User: A lysine on a helix of the target, a NIPSNAP domain-containing protein, meets three residues of this nanobody binder.

Target: MNLTCFIRYQIDPFQREAFQAYAEHWGRIIPRCGGHLLGYFLPHEGSNDIAWGLIGFDGLAAYEAYRARLKADPEGRENFQRAQRGRFILREERSFCEGVPGTLNLQPR

Starting nanobody: QVQLQESGGGLVQPGGSLRLSCAASGSIASFYDMGWYRQPPGKQREWVATIFSSGSTFYADSVKGRFAISRDNAKNTVYLQMNDLKPEDTAVYYCNANKGPDESWGQGTQVTVSS

Co-folded model of the target and the binder:
Amino acid sequence: MNLTCFIRYQIDPFQREAFQAYAEHWGRIIPRCGGHLLGYFLPHEGSNDIAWGLIGFDGLAAYEAYRARLKADPEGRENFQRAQRGRFILREERSFCEGVPGTLNLQPR
Amino acid sequence: QVQLQESGGGLVQPGGSLRLSCAASGSIASFYDMGWYRQPPGKQREWVATIFSSGSTFYADSVKGRFAISRDNAKNTVYLQMNDLKPEDTAVYYCNANKGPDESWGQGTQVTVSS
Repeated sequence: MNLTCFIRYQIDPFQREAFQAYAEHWGRIIPRCGGHLLGYFLPHEGSNDIAWGLIGFDGLAAYEAYRARLKADPEGRENFQRAQRGRFILREERSFCEGVPGTLNLQPR
Repeated sequence: QVQLQESGGGLVQPGGSLRLSCAASGSIASFYDMGWYRQPPGKQREWVATIFSSGSTFYADSVKGRFAISRDNAKNTVYLQMNDLKPEDTAVYYCNANKGPDESWGQGTQVTVSS
């Protein structure tokens, strides 16, 4: 896993629970579609409307294959549609970053 | 928001071929991916094929080896070449394009495969 997709969400702060449910659905769907879901993170202190999703991949080719599997997944399609209908995500930005070897420790044992 | 217009649908015998076209009202080079979905009679819309900005293509298992997606950025058009058509390929075929959170759909074109 040498690539991490950082998804920065600007959410509707009055629909925090809708975004939480959205993230919980991804918690099941993303792994079965080949994404290494590192976590979803809700705003806590500071801003009240910025959330994050972090998903690891073995490169951009793996990311593209993952995206295709999401399109084939009925629950994945429904989760995308739920967000469009609910309008709880106001803006979404993606950054693909290389992990620094030996520093990735989001799954402590 | 880019508008998408499908064409090329029709009635064809089993084993036959059709080529669907999806013309965009603006540049398709800026989309992350474009593709095709279909809705068979009485069923939910299902994914068929996707082409990414990288040129990589992906297909649903049910069409792999028979369908080929391609694009022409200069003509702002995406194509779906459908070969060895079967009755179960009967559906309304929709073009789809994605650019960040923005998703665009065409109106659909009917493909009917019957003997």

How do they fit together?

Model: Numbering sequentially along each chain, that is target Lys71, which forms a salt bridge with binder Asp33 and touches binder Trp47 and Thr50. CDR2 surrounds target Glu64, and CDR3 reaches target Arg77. Every structure, gain, loss and tie here is computed, not measured.

User: What does Phe52Glu/Glu103Arg do in the first round?

Model: It is predicted to be very harmful, leaving no reliable pose. Phe52 in CDR2 rests against target Glu64 and Arg67, while Glu103 in CDR3 pairs with target Arg77. Each mutation may bring like charges together.

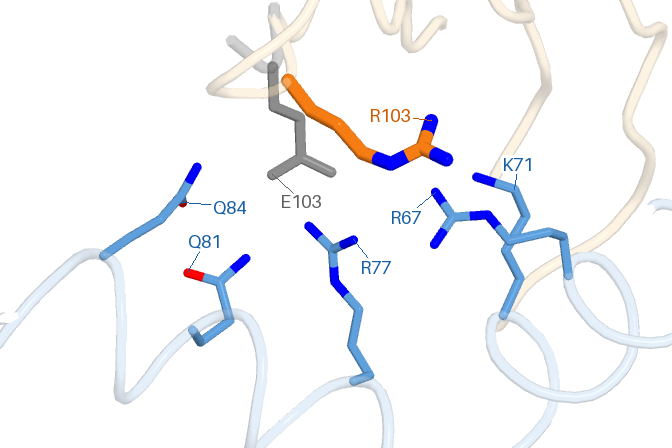
Glu103Arg overlaid on the earlier pose near target Arg77, with the old side chain gray, the new orange and target residues blue. Only one of the repeated predictions is pictured each time, with dashes for its possible hydrogen bonds; the text follows the consensus of the predictions, so the two can differ.

User: And Ser54Tyr/Glu103Tyr?

Model: This too is predicted to be very harmful, and placement becomes uncertain. The rings replace a hydrogen bond donor to target Glu64 and the charge partner of target Arg77. Either loss could matter.

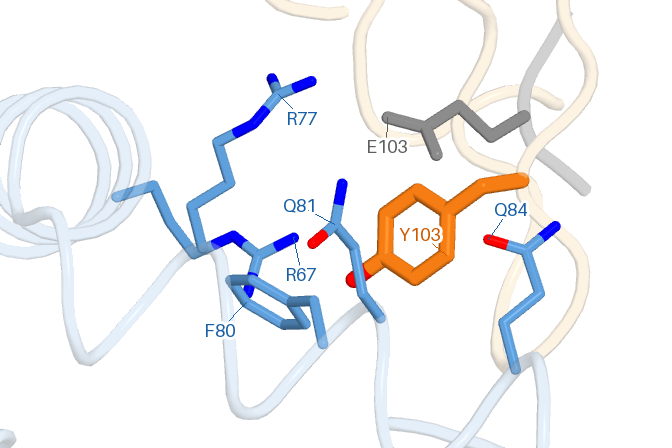
Glu103Tyr near target Arg77, Phe80 and Gln84.

User: What about Asp33Asn/Pro101Ile?

Model: Serious harm is predicted, with no dependable pose. Asparagine removes the CDR1 charge facing target Lys71, while isoleucine may loosen CDR3 where proline grazes target Gln84.

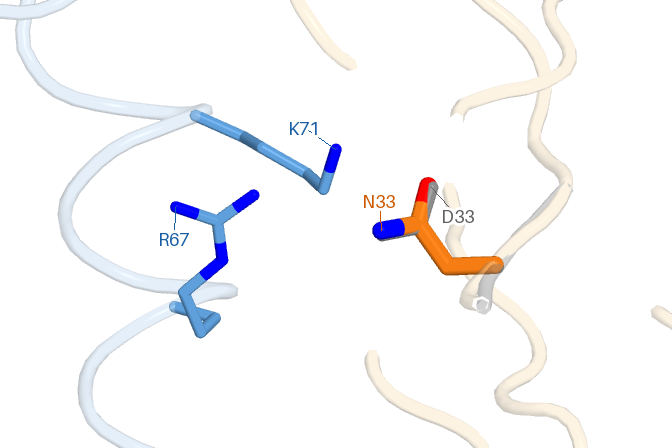
Asp33Asn overlaid on the earlier pose near target Arg67 and Lys71.

User: Ser54Gly/Ser56Phe?

Model: The pair is predicted to be very harmful, and the pose is unresolved. Both serines hydrogen-bond to target Glu64, which neither replacement can do through a side chain.

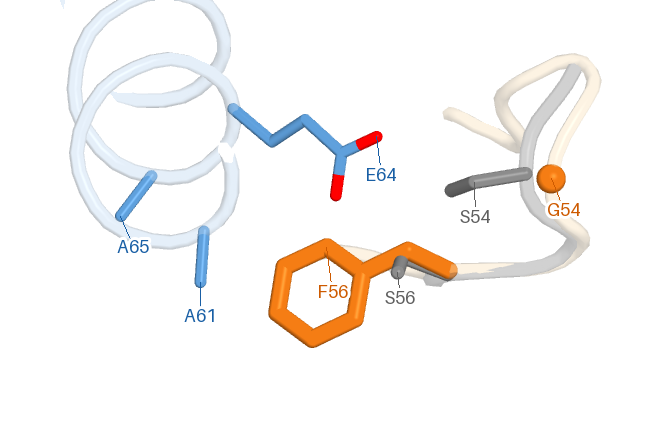
Ser54Gly/Ser56Phe overlaid on the earlier pose near target Glu64.

User: How does Phe58Tyr/Asn98Gln fare?

Model: It is predicted to be helpful and becomes the best design so far. Tyr58 keeps the ring against target Glu64, Ala65 and Ala68, adding a hydrogen bond to Glu64. In CDR3, the longer Gln98 hydrogen-bonds to target Lys71, which asparagine only grazes. These bonds may outweigh the loss of binder Asp33's salt bridge.

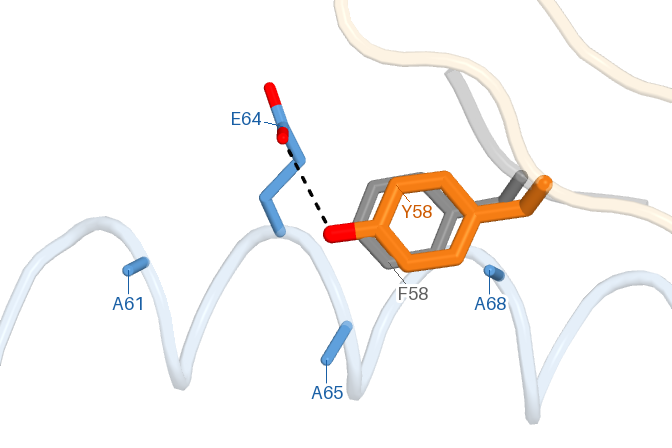
Phe58Tyr near target Glu64, Ala65 and Ala68.

User: Then Phe52Tyr/Tyr58Phe?

Model: It is predicted to be highly harmful, with no trustworthy pose. Position 58 loses its hydroxyl, but phenylalanine there is compatible with the starting pose. That suggests the new hydroxyl at 52 may crowd the target helix between Glu64 and Lys71.

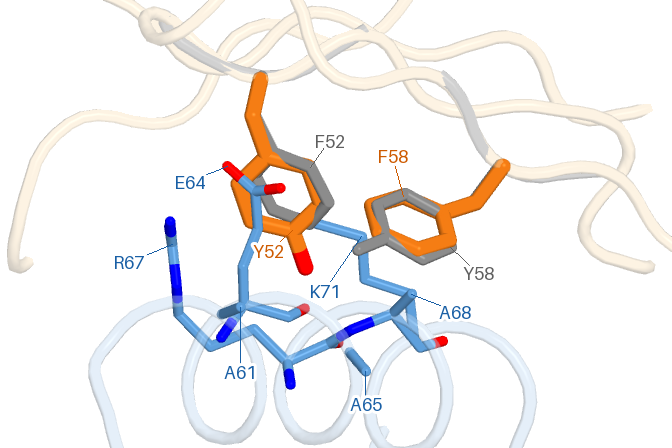
Phe52Tyr/Tyr58Phe overlaid on the earlier pose near target Glu64, Arg67 and Ala68.

User: Phe52His/Ser56Phe?

Model: These mutations are predicted to be very harmful, and no pose is credible. Histidine offers that helix a smaller, more polar ring, while Phe56 cannot hydrogen-bond to target Glu64.

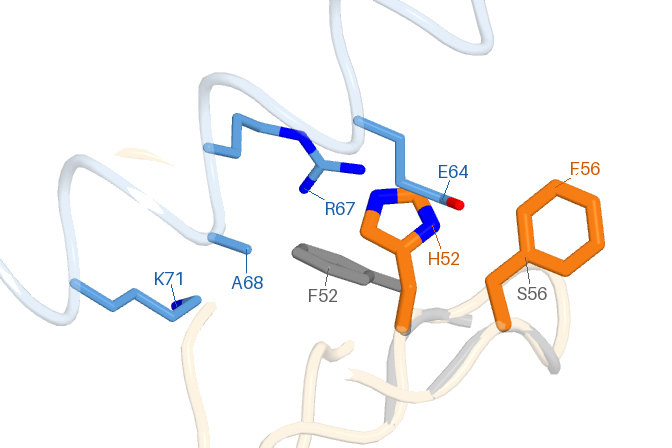
Phe52His/Ser56Phe overlaid on the earlier pose near target Glu64 and Arg67.

User: What happens with Ser54Arg/Pro101Asn?

Model: This is predicted to be helpful, and both mutations carry forward. Arg54 trades serine's hydrogen bond for a salt bridge with target Glu64 and lies against target Leu60. Asn101 keeps the backbone bond to target Gln84, and binder Gly100 gains one to target Arg67, although binder Tyr58 loses its hydrogen bond. Charge pairing plausibly contributes.

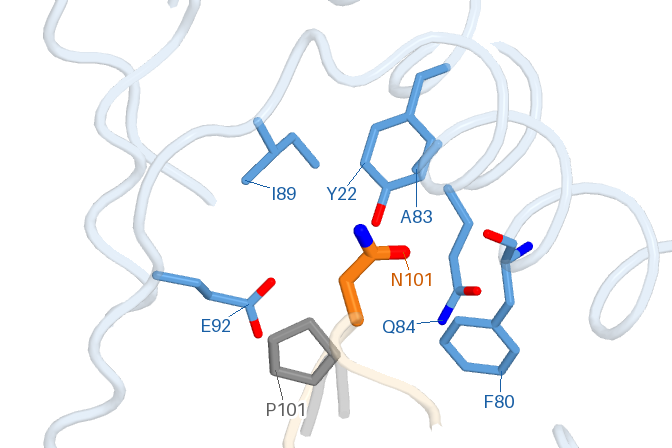
Pro101Asn near target Phe80, Gln84 and Glu92.

User: And Tyr58Phe/Asn101Pro?

Model: The reversions are predicted to be very harmful. Phe58 keeps the ring contacts, but Pro101 loses the backbone bond to target Gln84 and only brushes the surface. Binder Arg54's salt bridge and Gly100's bond also vanish, suggesting a shift across both loops.

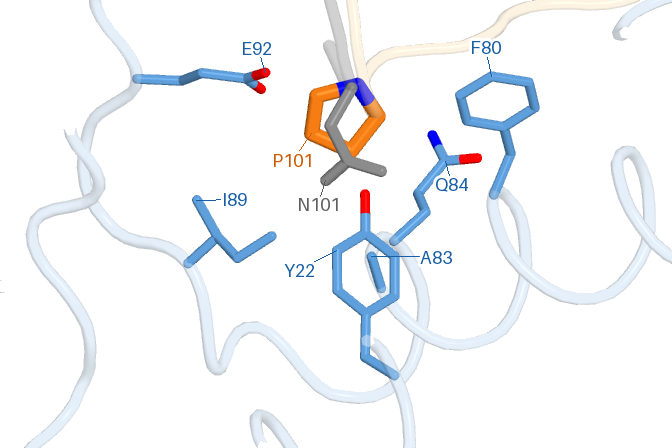
Asn101Pro near target Phe80, Gln84 and Glu92.

User: Gln98Asp/Glu103Asn?

Model: It is predicted to be harmless, with no gain, so it is not kept. Asp98 swaps the bond to target Lys71 for salt bridges with target Arg67 and Arg94, while Asn103 loses target Arg77. The new pairs may offset the lost one.

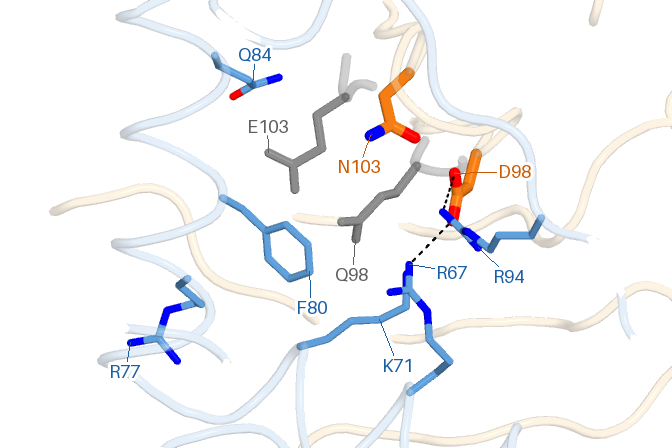
Gln98Asp/Glu103Asn near target Arg67, Lys71, Arg77 and Arg94.

User: What about Phe52Leu/Arg54Ser?

Model: The predicted effect is very harmful. Leu52 touches target Glu64 but loses Arg67 and Lys71, perhaps for lack of a broad, flat ring. Ser54 gives up target Leu60 and reduces the salt bridge to a hydrogen bond.

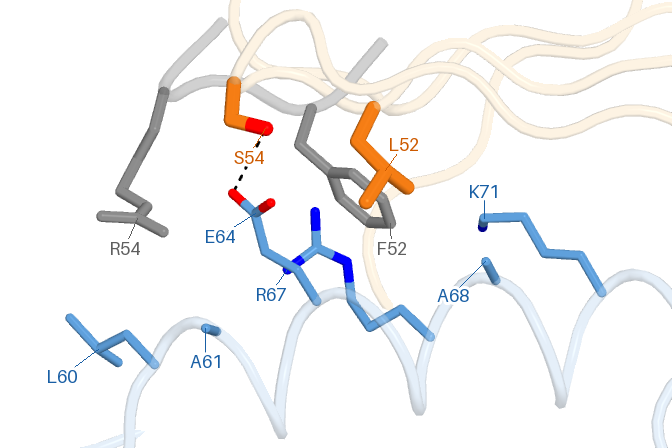
Phe52Leu/Arg54Ser near target Leu60, Glu64 and Arg67.

User: Asp33Glu/Asp102Arg?

Model: Together they are predicted to be helpful, giving a new best design so far. Asp33 by now pairs with target Arg67 and Lys71. The longer glutamate keeps both bridges and also nestles against those residues. Arg102 in CDR3 only skims target Gln84, Ile89 and Leu90, while binder Glu103 gains a backbone bond to Gln84. Glutamate's reach may help, though it is not tested alone.

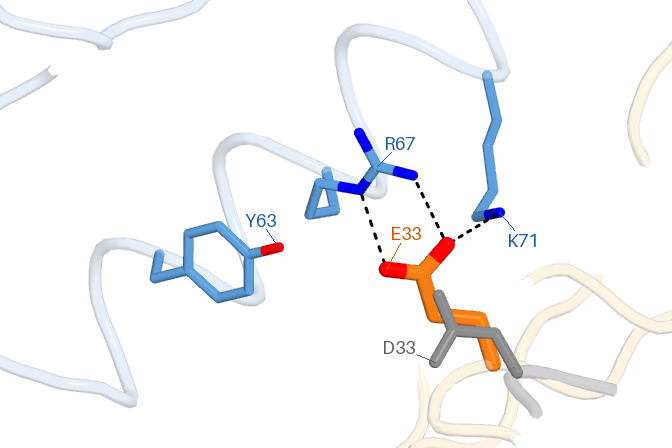
Asp33Glu near target Arg67 and Lys71.

User: Phe31Leu/Ser53Arg?

Model: This is predicted to be harmless and is not adopted. Neither position, in CDR1 and CDR2 respectively, has a lasting target contact before or after.

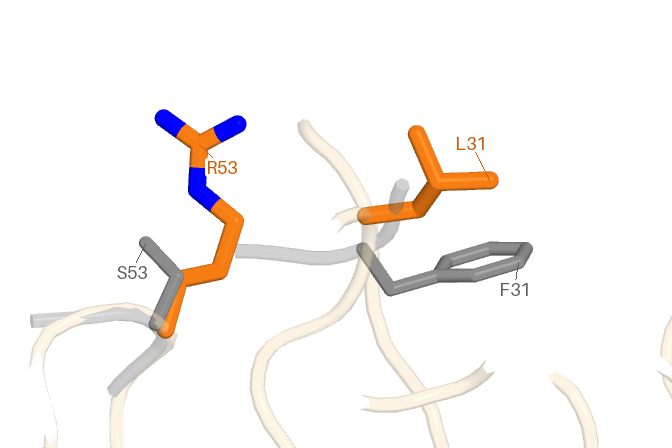
Phe31Leu/Ser53Arg, with no target residue close enough to draw.

User: Tyr32Pro/Ser53Arg?

Model: It is likewise predicted to be harmless and is left behind. Old and new side chains lack stable target contacts, which probably explains the tolerance.

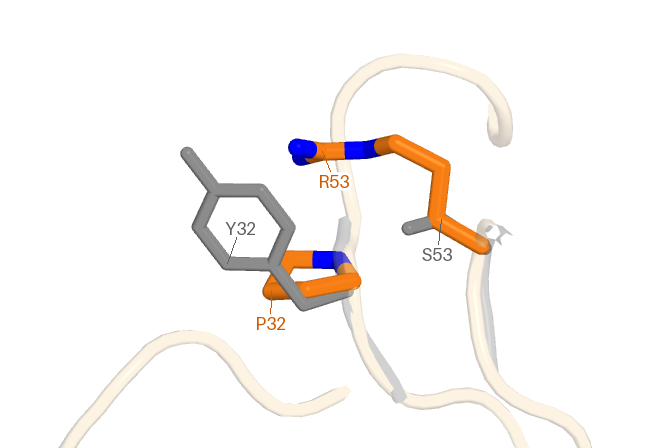
Tyr32Pro/Ser53Arg, with no target residue close enough to draw.

User: Ala29Leu/Lys99Arg?

Model: That is predicted to be very harmful. Neither position, in CDR1 and CDR3, holds a target contact before or after, so direct contacts do not explain it. Binder Tyr37 and Gly100 lose hydrogen bonds to target Arg77 and Arg67 respectively, perhaps through altered loop shape.

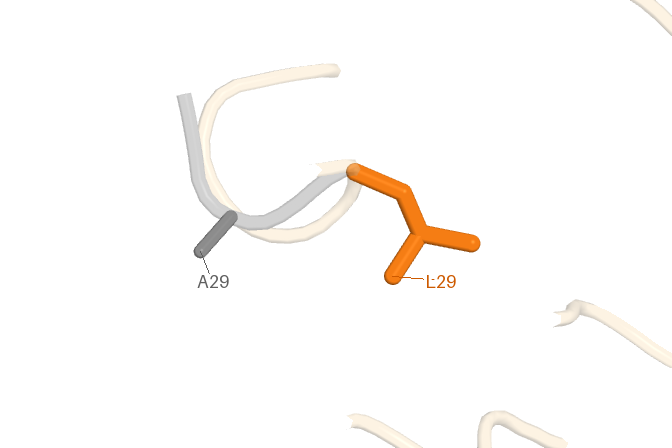
Ala29Leu, with the old binder overlaid on the new pose and no target residue close enough to draw.

User: How about Glu33Asp/Thr50Tyr?

Model: The combination is predicted to be strongly harmful. The shorter Asp33 retains only the bridge to target Arg67, losing Lys71. Tyr50 in CDR2 touches that lysine as threonine does, but its bulk may displace neighbors: binder Trp47 loses target Ala68, and binder Tyr37 its bond to target Arg77.

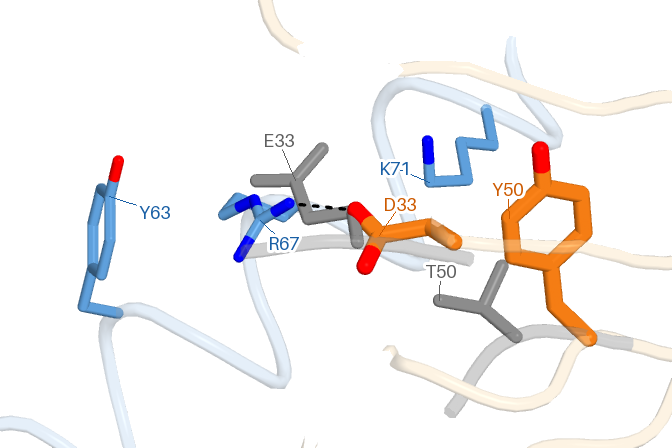
Glu33Asp/Thr50Tyr near target Arg67 and Lys71.

User: And Asn101Asp/Arg102Trp?

Model: It is predicted to be harmless, without improving anything. Asp101 keeps asparagine's backbone bond to target Glu92, adding a hydrogen bond to target Tyr22 and a salt bridge with target Arg94. Trp102 settles against target Ile89 and Leu90. Repulsion between Asp101 and Glu92 may cancel these gains.

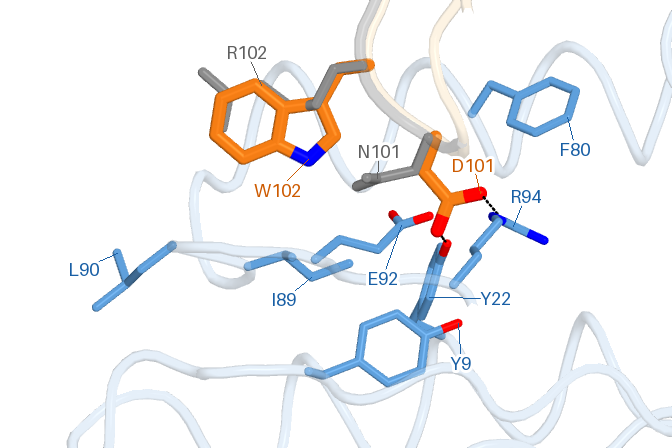
Asn101Asp/Arg102Trp near target Tyr22, Ile89, Leu90, Glu92 and Arg94.

User: Which design comes out best?

Model: The one carrying Asp33Glu/Ser54Arg/Phe58Tyr/Asn98Gln/Pro101Asn/Asp102Arg. It is predicted to be far better than the start, with a confidently modelled interface.

Its sequence: QVQLQESGGGLVQPGGSLRLSCAASGSIASFYEMGWYRQPPGKQREWVATIFSRGSTYYADSVKGRFAISRDNAKNTVYLQMNDLKPEDTAVYYCNAQKGNRESWGQGTQVTVSS

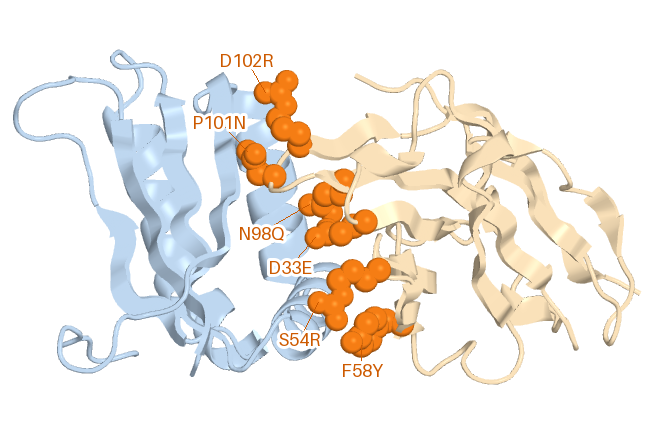
The final complex, target pale blue and binder pale orange, with side chains that differ from the start as orange spheres.

User: What does this target want from a binder?

Model: The predictions favor matching the charges along its helix, though paired mutations leave individual credit uncertain. Target Arg67 and Lys71 suit a long acid at binder position 33, with Gln98 bonding to the lysine. Target Glu64 suits Arg54 and a small hydrogen bond donor at 56. Binder Trp47, Phe52 and Tyr58 cover the helix with rings, beside a compact Thr50. Binder Glu103 pairs with target Arg77, while the backbones of binder Gly100 and Asn101 bond to target Arg67 and Glu92.

The predictions argue against replacing Phe52, putting a bulky ring at 50 or 56, and removing a salt bridge without compensation. Binder positions 31, 32 and 53 appear tolerant, but Ala29Leu/Lys99Arg warns against assuming that residues without target contacts are free to change.